How can a small helical protein grip a surface where nonpolar side chains lie among charges of both signs and exposed loop backbone? That is the chemical problem posed by this site on an NTF2 fold immunity protein domain-containing protein from Pseudomonadota.

Target sequence: MESVERLRCFIEDMLEWETSFGSKRRAHQREMPDDQEGRLCLVQDNREKLLGIFEKHLSSSALATTAQARLSTMGTARPPEYAQLIVEGTEAQVGKKVYIETYNEKSIVSRRRYSMVFDGEDSRVDAIYAWRESSDKWEKMRAI

Starting minibinder, 73 residues: SLEAEFEAMSRAELEAFLARLEDAYQNGEPFLSRDLFLDAGDADDDEEYERRRRRFEAVAFLLIRRLREVRAQ

Structure prediction before any mutation:
């Protein structure tokens, strides 16, 4: 799978997961605030779904590092973090990696850069960098 | 006013404050997560959630604008 197609599929899967889990978590807290067992089951079920998405799209390096951070926090946002638009014409190969920029106009950290690596001809998401206005630098995100 | 507060801050203070807002927004730290503006499970008031979110964004964009002004001298 080519890099832009891989990234698009990853973003779509993450957006669906984030929106669905975030909505369900909020509804459960509102409707059943005392049901701790149900809350834990909801979180675990969605952790398994998230892990499935990561195994489908990520490099082994990302799976071992930044994916584990996200699986630990299970963070979601409103509006969703993964409401990302691929910026046309930003795909660039640098050595063995491909970099693609995305944009989320509703975020104060609006610009991202995804690095892609190859397993044979199969492109995989390896890391995310965010443009930090505070420092005028690309900074590698701790969690994917 | 918030603008007056930002005008009184040094470049380093503006950068440090913006970095904290970026961290809260981006990295989901437990105390400073992107859900800080609305309690988890606050299904009672979507309008209050939106009000808090808009305020956070307004503060952040004003801060970004001020920092860019200071950097341009």
């Amino acid at each position: 799978m080519e890099s832009v197609e891989r990234l698009r599929c990853f973003i779509e899967d993450m957006l669906e997961w984030e929106t669905s889990f975030g909505s369900k978590r909020r509804a459960h807290q509102r409707e059943m605030p005392d049901d701790q067992e149900g809350r834990l089951c909801l979180v675990q079920d969605n952790r398994e779904k998230l892990l499935g998405i990561f195994e489908k799209h990520l490099s082994s390096s990302a799976l071992a590092t930044t994916a584990q951070a996200r699986l630990s926090t299970m963070g979601t946002a409103r509006p969703p973090e993964y409401a990302q638009l691929i910026v046309e014409g930003t795909e660039a190969q640098v050595g063995k990696k491909v970099y693609i920029e995305t944009y989320n106009e509703k975020s104060i950290v609006s610009r991202r850069r995804y690095s892609m690596v190859f397993d044979g001809e199969d492109s995989r998401v390896d890391a995310i960098y965010a443009w930090r206005e505070s420092s005028d630098k690309w900074e590698k995100m701790r969690a994917i | 006013s918030l603008e007056a507060e930002f005008e009184a801050m040094s470049r380093a203070e503006l950068e440090a404050f913006l970095a904290r807002l970026e961290d809260a927004y981006q990295n989901g730290e437990p105390f400073l997560s992107r859900d800080l503006f609305l309690d988890a499970g606050d299904a009672d008031d979507d309008e209050e959630y939106e009000r808090r979110r808009r305020r956070f964004e307004a503060v952040a964009f004003l801060l970004i604008r001020r920092l860019r002004e200071v950097r341009a001298q």

All structures and binding changes here are a model's predictions, not experimental observations. Mutations are always in the binder, and target residues are marked as such.

## Round 1

Problem: Is predicted binding lower or higher after p.Ala19Gly and p.Tyr25Leu?

Solution: Lower, so the starting design stays. In helix 2, Leu25 packs against target Ile108 and Val109 but loses tyrosine's hydrogen bond to the target Lys106 backbone. Gly19 keeps its backbone bond to target Arg132, though glycine may loosen the helix. Neither effect is isolated.

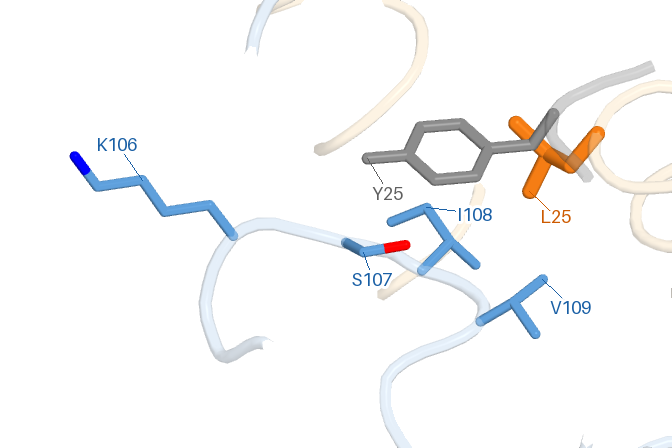
Mutation p.Tyr25Leu (old side chain gray, new orange) with target Lys106, Ile108 and Val109 (blue). Only one of the repeated predictions is pictured each time, with dashes for its possible hydrogen bonds; the discussion ignores those that don't recur across predictions.

## Round 2

Problem: Are p.Glu22Asp and p.Asp35Asn harmful or helpful to the complex?

Solution: Very harmful, the model predicts. Glu22 in helix 2 forms a salt bridge with target Arg132 and hydrogen bonds with target Glu133 and Ser134, while Asp35 has no stable contact. Shortening Glu22 is the likelier cause, but the variant cannot be placed reliably.

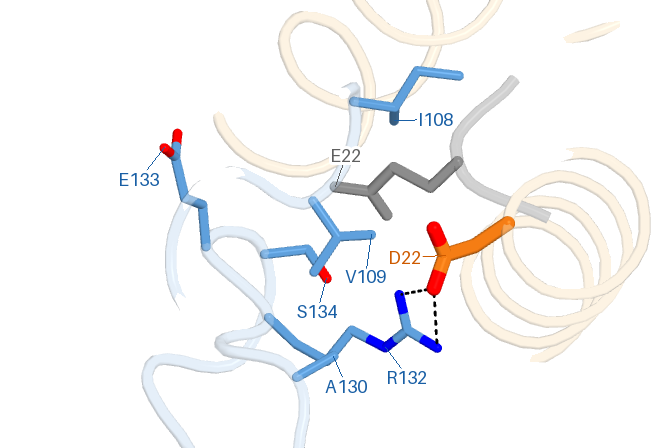
Mutation p.Glu22Asp with target Arg132, Glu133 and Ser134.

## Round 3

Problem: True or false: relative to the best design so far, p.Glu50Asp and p.Ala60Gly would favor binding.

Solution: True in the prediction, and both helix 4 mutations carry forward. Asp50 grazes target Arg78, Gly60 eases off target Ile108, and Gln26 gains a hydrogen bond to target Glu139. Removing a methyl group may give the target loop room, though these light contacts explain little.

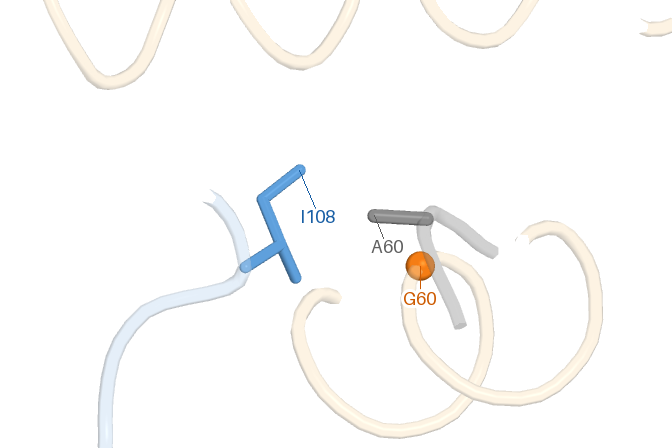
Mutation p.Ala60Gly with target Ile108.

## Round 4

Problem: Do p.Tyr25Leu and p.Gln26Ile render the binder less effective?

Solution: No, it is predicted to be more effective, and both carry forward. Ile26 trades hydrogen bonds to target Arg132 and Glu139 for packing against target Val109, Ala130 and Arg132. Leu25 covers target Ile108 and Val109, and Glu57 gains a hydrogen bond to the target Ile108 backbone. Together they probably bury a nonpolar patch; round 1 suggests Leu25 depends on context.

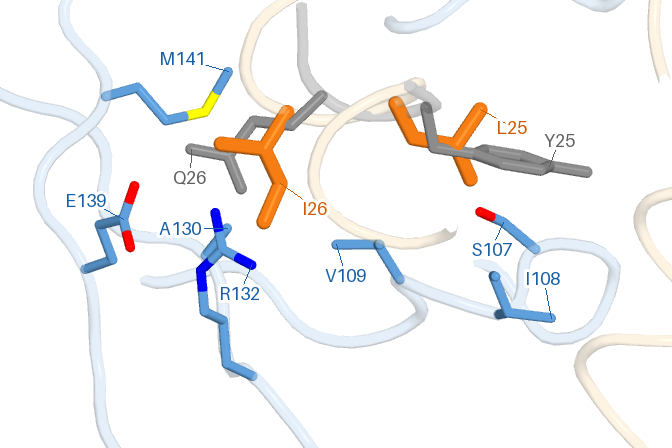
Mutations p.Gln26Ile and p.Tyr25Leu with target Ile108, Val109, Ala130 and Arg132.

## Round 5

Problem: Before p.Leu18His and p.Arg68Glu go on the order sheet, do they hurt binding?

Solution: Yes, predicted binding suffers badly. His18 in helix 2 loses contact with target Ser134, and Glu68 in helix 4 loses the salt bridge to target Glu133, which may now repel it. The binder shifts, breaking the bridge from Glu22 to target Arg132.

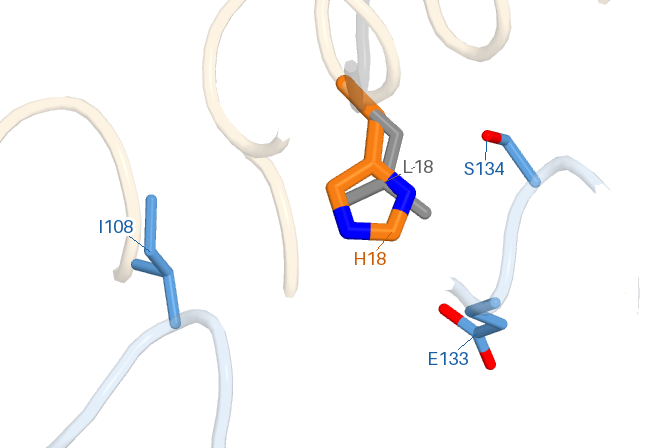
Mutation p.Leu18His with target Glu133 and Ser134.

## Round 6

Problem: Is modelled binding lower or higher after p.Asp46Pro and p.Phe56Leu?

Solution: Neither; it is essentially the same, so neither mutation is kept. Pro46 swaps salt bridges with target Arg30 and Arg78 for packing against target Arg25, Arg26 and Gln29, while Leu56 leaves target Ile108. New hydrogen bonds from Asn27 to target Glu139 and Arg142 may compensate.

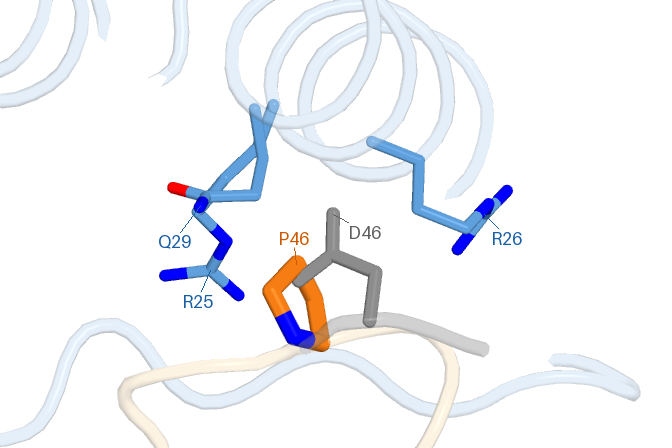
Mutation p.Asp46Pro with target Arg25, Arg26 and Gln29, the old binder overlaid on the new pose.

## Round 7

Problem: Are p.Glu15Ala and p.Phe61Asn harmful or helpful to the complex?

Solution: Neither; they are computed as roughly neutral and are not kept. Position 15 only brushes target Ser134 either way. Asn61 gives up most of phenylalanine's packing along target Lys106 to Ile108, suggesting that this ring is dispensable.

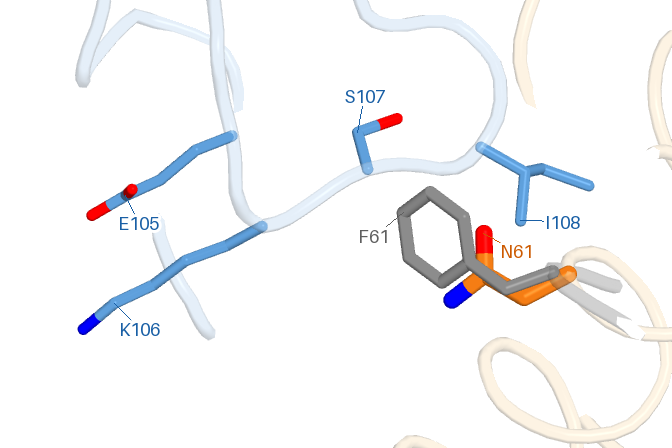
Mutation p.Phe61Asn with target Lys106, Ser107 and Ile108.

## Round 8

Problem: True or false: relative to the best design so far, p.Leu25Tyr and p.Gly60Ala would favor binding.

Solution: False; they strongly disfavor predicted binding. Tyr25 hydrogen-bonds to target Arg112 but leaves target Ile108, which Ala60 now presses against. Glu57 loses hold of target Ser107 and Ile108, so added bulk may unseat this loop.

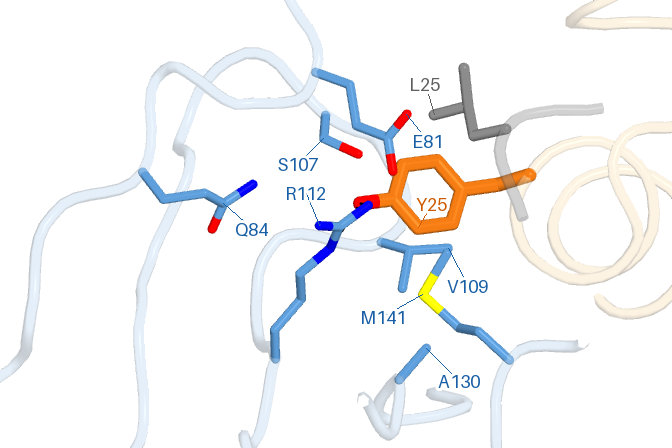
Mutation p.Leu25Tyr with target Val109 and Arg112.

## Round 9

Problem: Do p.Ile26Met and p.Asp46Glu render the binder less effective?

Solution: No; it is modelled as about equally effective, and neither is kept. Met26 covers the same patch as isoleucine and also reaches target Glu139. Glu46 preserves the salt bridges to target Arg30 and Arg78. Both positions apparently tolerate extra length with similar chemistry.

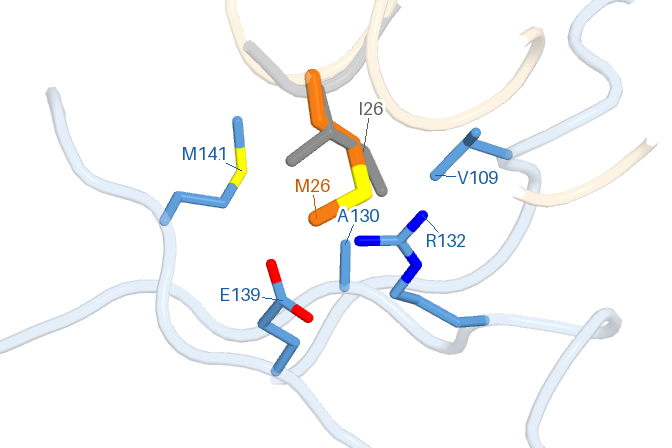
Mutation p.Ile26Met with target Val109, Ala130, Arg132 and Glu139.

## Round 10

Problem: Before p.Leu18Tyr and p.Glu57Lys are ordered, do they hurt binding?

Solution: Yes, computed binding falls sharply. Tyr18 still lies against target Glu133 and Ser134, but Lys57 loses the hydrogen bond to the target Ile108 backbone, and Arg71 loses its bridge to target Asp136. Either the bulky ring or lysine's inability to accept a side-chain hydrogen bond could be responsible.

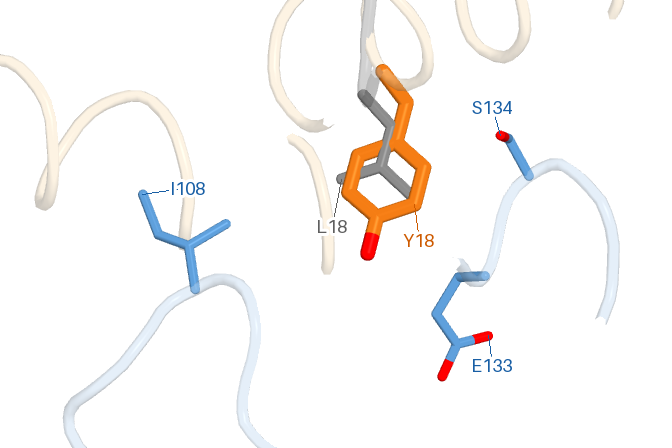
Mutation p.Leu18Tyr with target Glu133 and Ser134.

## Round 11

Problem: Is predicted binding lower or higher after p.Leu18Phe and p.Leu67Gly?

Solution: Much lower. Phe18 retains contact with target Glu133 and Ser134, while Gly67 loses a faint touch there. Ala19 no longer bonds to target Arg132. The ring may crowd the loop, or glycine may weaken helix 4.

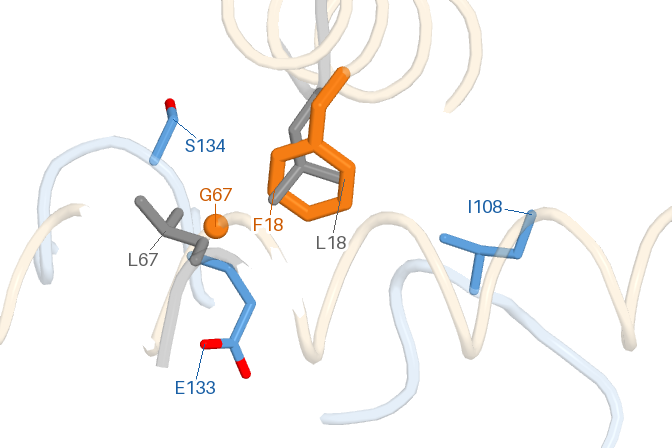
Mutations p.Leu18Phe and p.Leu67Gly with target Glu133 and Ser134.

## Round 12

Problem: Are p.Glu15Tyr and p.Asn27Glu harmful or helpful to the complex?

Solution: Very harmful in the model. Tyr15 gains packing against target Ser134, but Glu27 replaces a lightly touching neutral group with a negative charge near target Glu139. Repulsion is a plausible cause, and Ile26 also slips off target Val109.

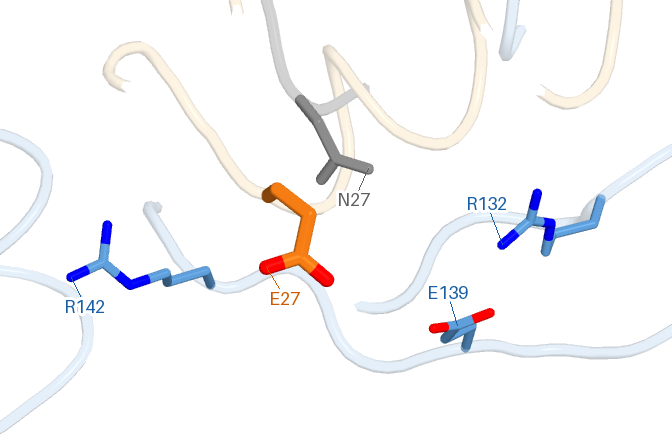
Mutation p.Asn27Glu with target Arg132, Glu139 and Arg142.

## Round 13

Problem: True or false: relative to the best design so far, p.Asp46Glu and p.Gly60Ala would favor binding.

Solution: False; expected binding is far weaker. Glu46 keeps its salt bridges, though Asp50 loses one to target Arg78. As in round 8, Ala60 meets target Ile108 and Glu57 loses its loop contacts. Since Glu46 is tolerated in round 9, suspicion falls on alanine's methyl group.

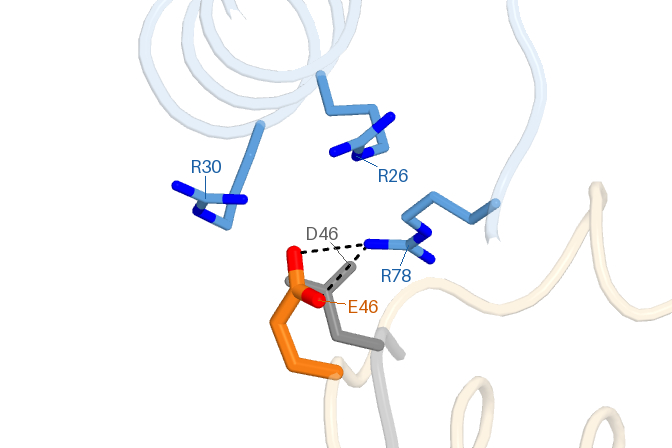
Mutation p.Asp46Glu with target Arg30 and Arg78.

## Round 14

Problem: Do p.Ile26Leu and p.Phe61Met render the binder less effective?

Solution: No; predicted binding is about equal, and neither is kept. Leu26 still covers target Val109, Ala130 and Arg132. Met61 loses target Lys106 but retains target Ser107 and Ile108. Nonpolar coverage seems sufficient here, whatever the exact shape.

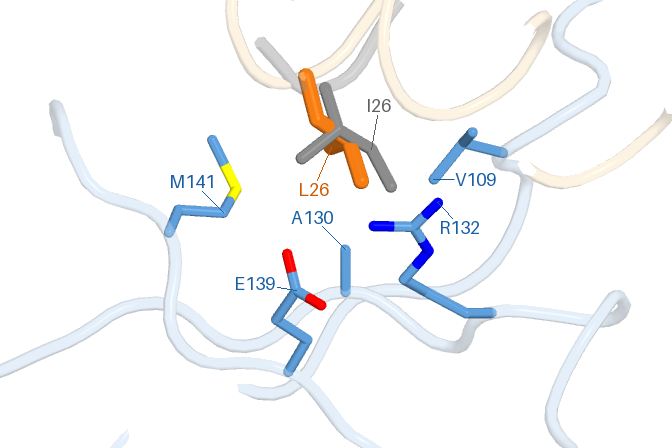
Mutation p.Ile26Leu with target Val109, Ala130 and Arg132.

## Round 15

Problem: Before p.Glu15Gln and p.Leu67Phe go on the order sheet, do they hurt binding?

Solution: Yes, modelled binding suffers. Both positions previously skim the target; now Gln15 hydrogen-bonds to the target Ser134 backbone, and Phe67 rests against target Glu133 and Ser134. However, Glu22 loses target Val109 and Asp46 loosens from target Arg78, perhaps outweighing those gains.

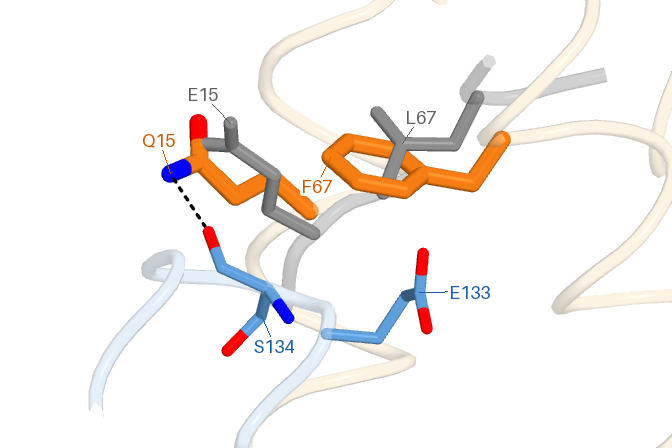
Mutations p.Leu67Phe and p.Glu15Gln with target Glu133 and Ser134.

## Round 16

Problem: Is computed binding lower or higher after p.Glu22Asp and p.Leu25Met?

Solution: Much lower. Met25 keeps leucine's partners. Asp22 retains its hydrogen bonds but loses the salt bridge to target Arg132 and packing against target Val109 and Ser134. Together with round 2, this suggests that aspartate is too short.

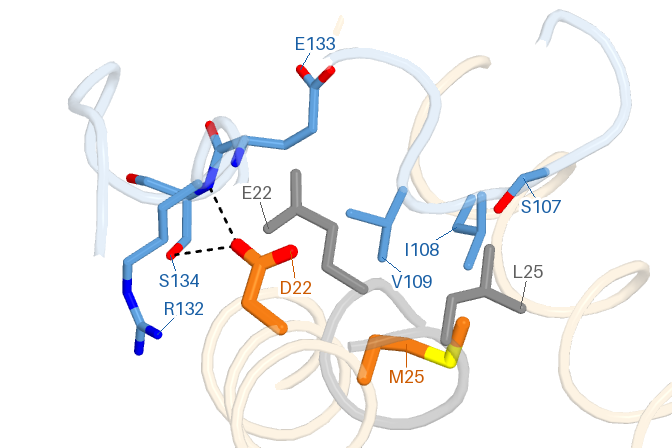
Mutations p.Glu22Asp and p.Leu25Met with target Ile108, Val109, Arg132 and Ser134.

## Round 17

Problem: Are p.Ile26Glu and p.Arg68Glu harmful or helpful to the complex?

Solution: They are predicted to be very harmful. No reliable bound arrangement emerges, so the explanation is tentative. Glu26 would bring charge onto target Val109 and Ala130, and Glu68 would face its former salt-bridge partner, target Glu133, with a like charge.

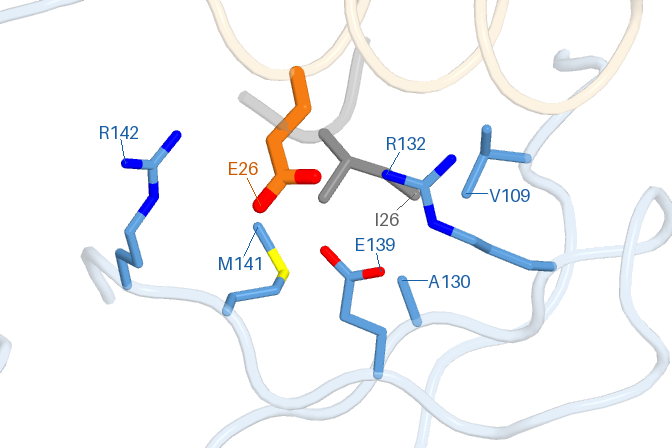
Mutation p.Ile26Glu with target Val109, Ala130 and Arg132, the variant overlaid on the earlier pose.

## What this target wants

The best design overall comes from round 4. It carries p.Tyr25Leu, p.Gln26Ile, p.Glu50Asp and p.Ala60Gly, and is predicted to bind far better than the start.

Final sequence: SLEAEFEAMSRAELEAFLARLEDALINGEPFLSRDLFLDAGDADDDEEYDRRRRRFEAVGFLLIRRLREVRAQ

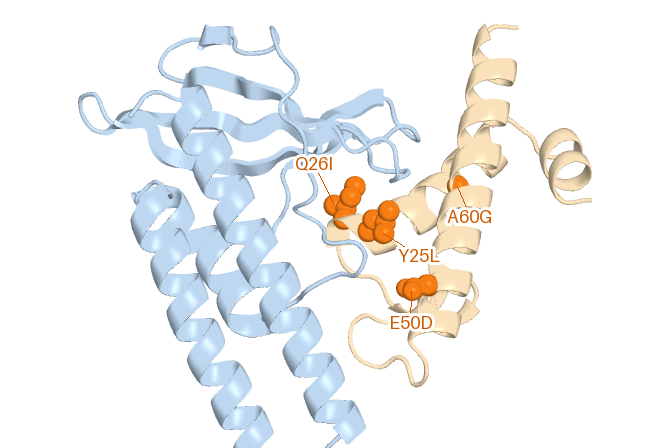
The final complex, with the target pale blue, the binder pale orange and the mutated side chains as orange spheres.

On helix 2, the predictions favor a full-length glutamate at 22, reaching target Arg132 to Ser134, with Leu18 and Asp23 alongside. They favor Leu25 over target Ile108 and Val109, and a nonpolar residue at 26, where isoleucine, leucine and methionine all serve.

On helix 4, they favor glycine at 60 beside target Ile108, with Glu57 bonding to that loop's backbone. Charges are complementary: Asp46 and Asp50 meet target Arg78, while Arg68 and Arg71 meet target Glu133 and Asp136. Positions 46, 56 and 61 appear more forgiving.

The predictions disfavor rings at 18, aspartate at 22, alanine at 60, and acids at 26, 27 or 68. Because mutations come in pairs, each of these preferences is an inference, strongest where it recurs with different partners.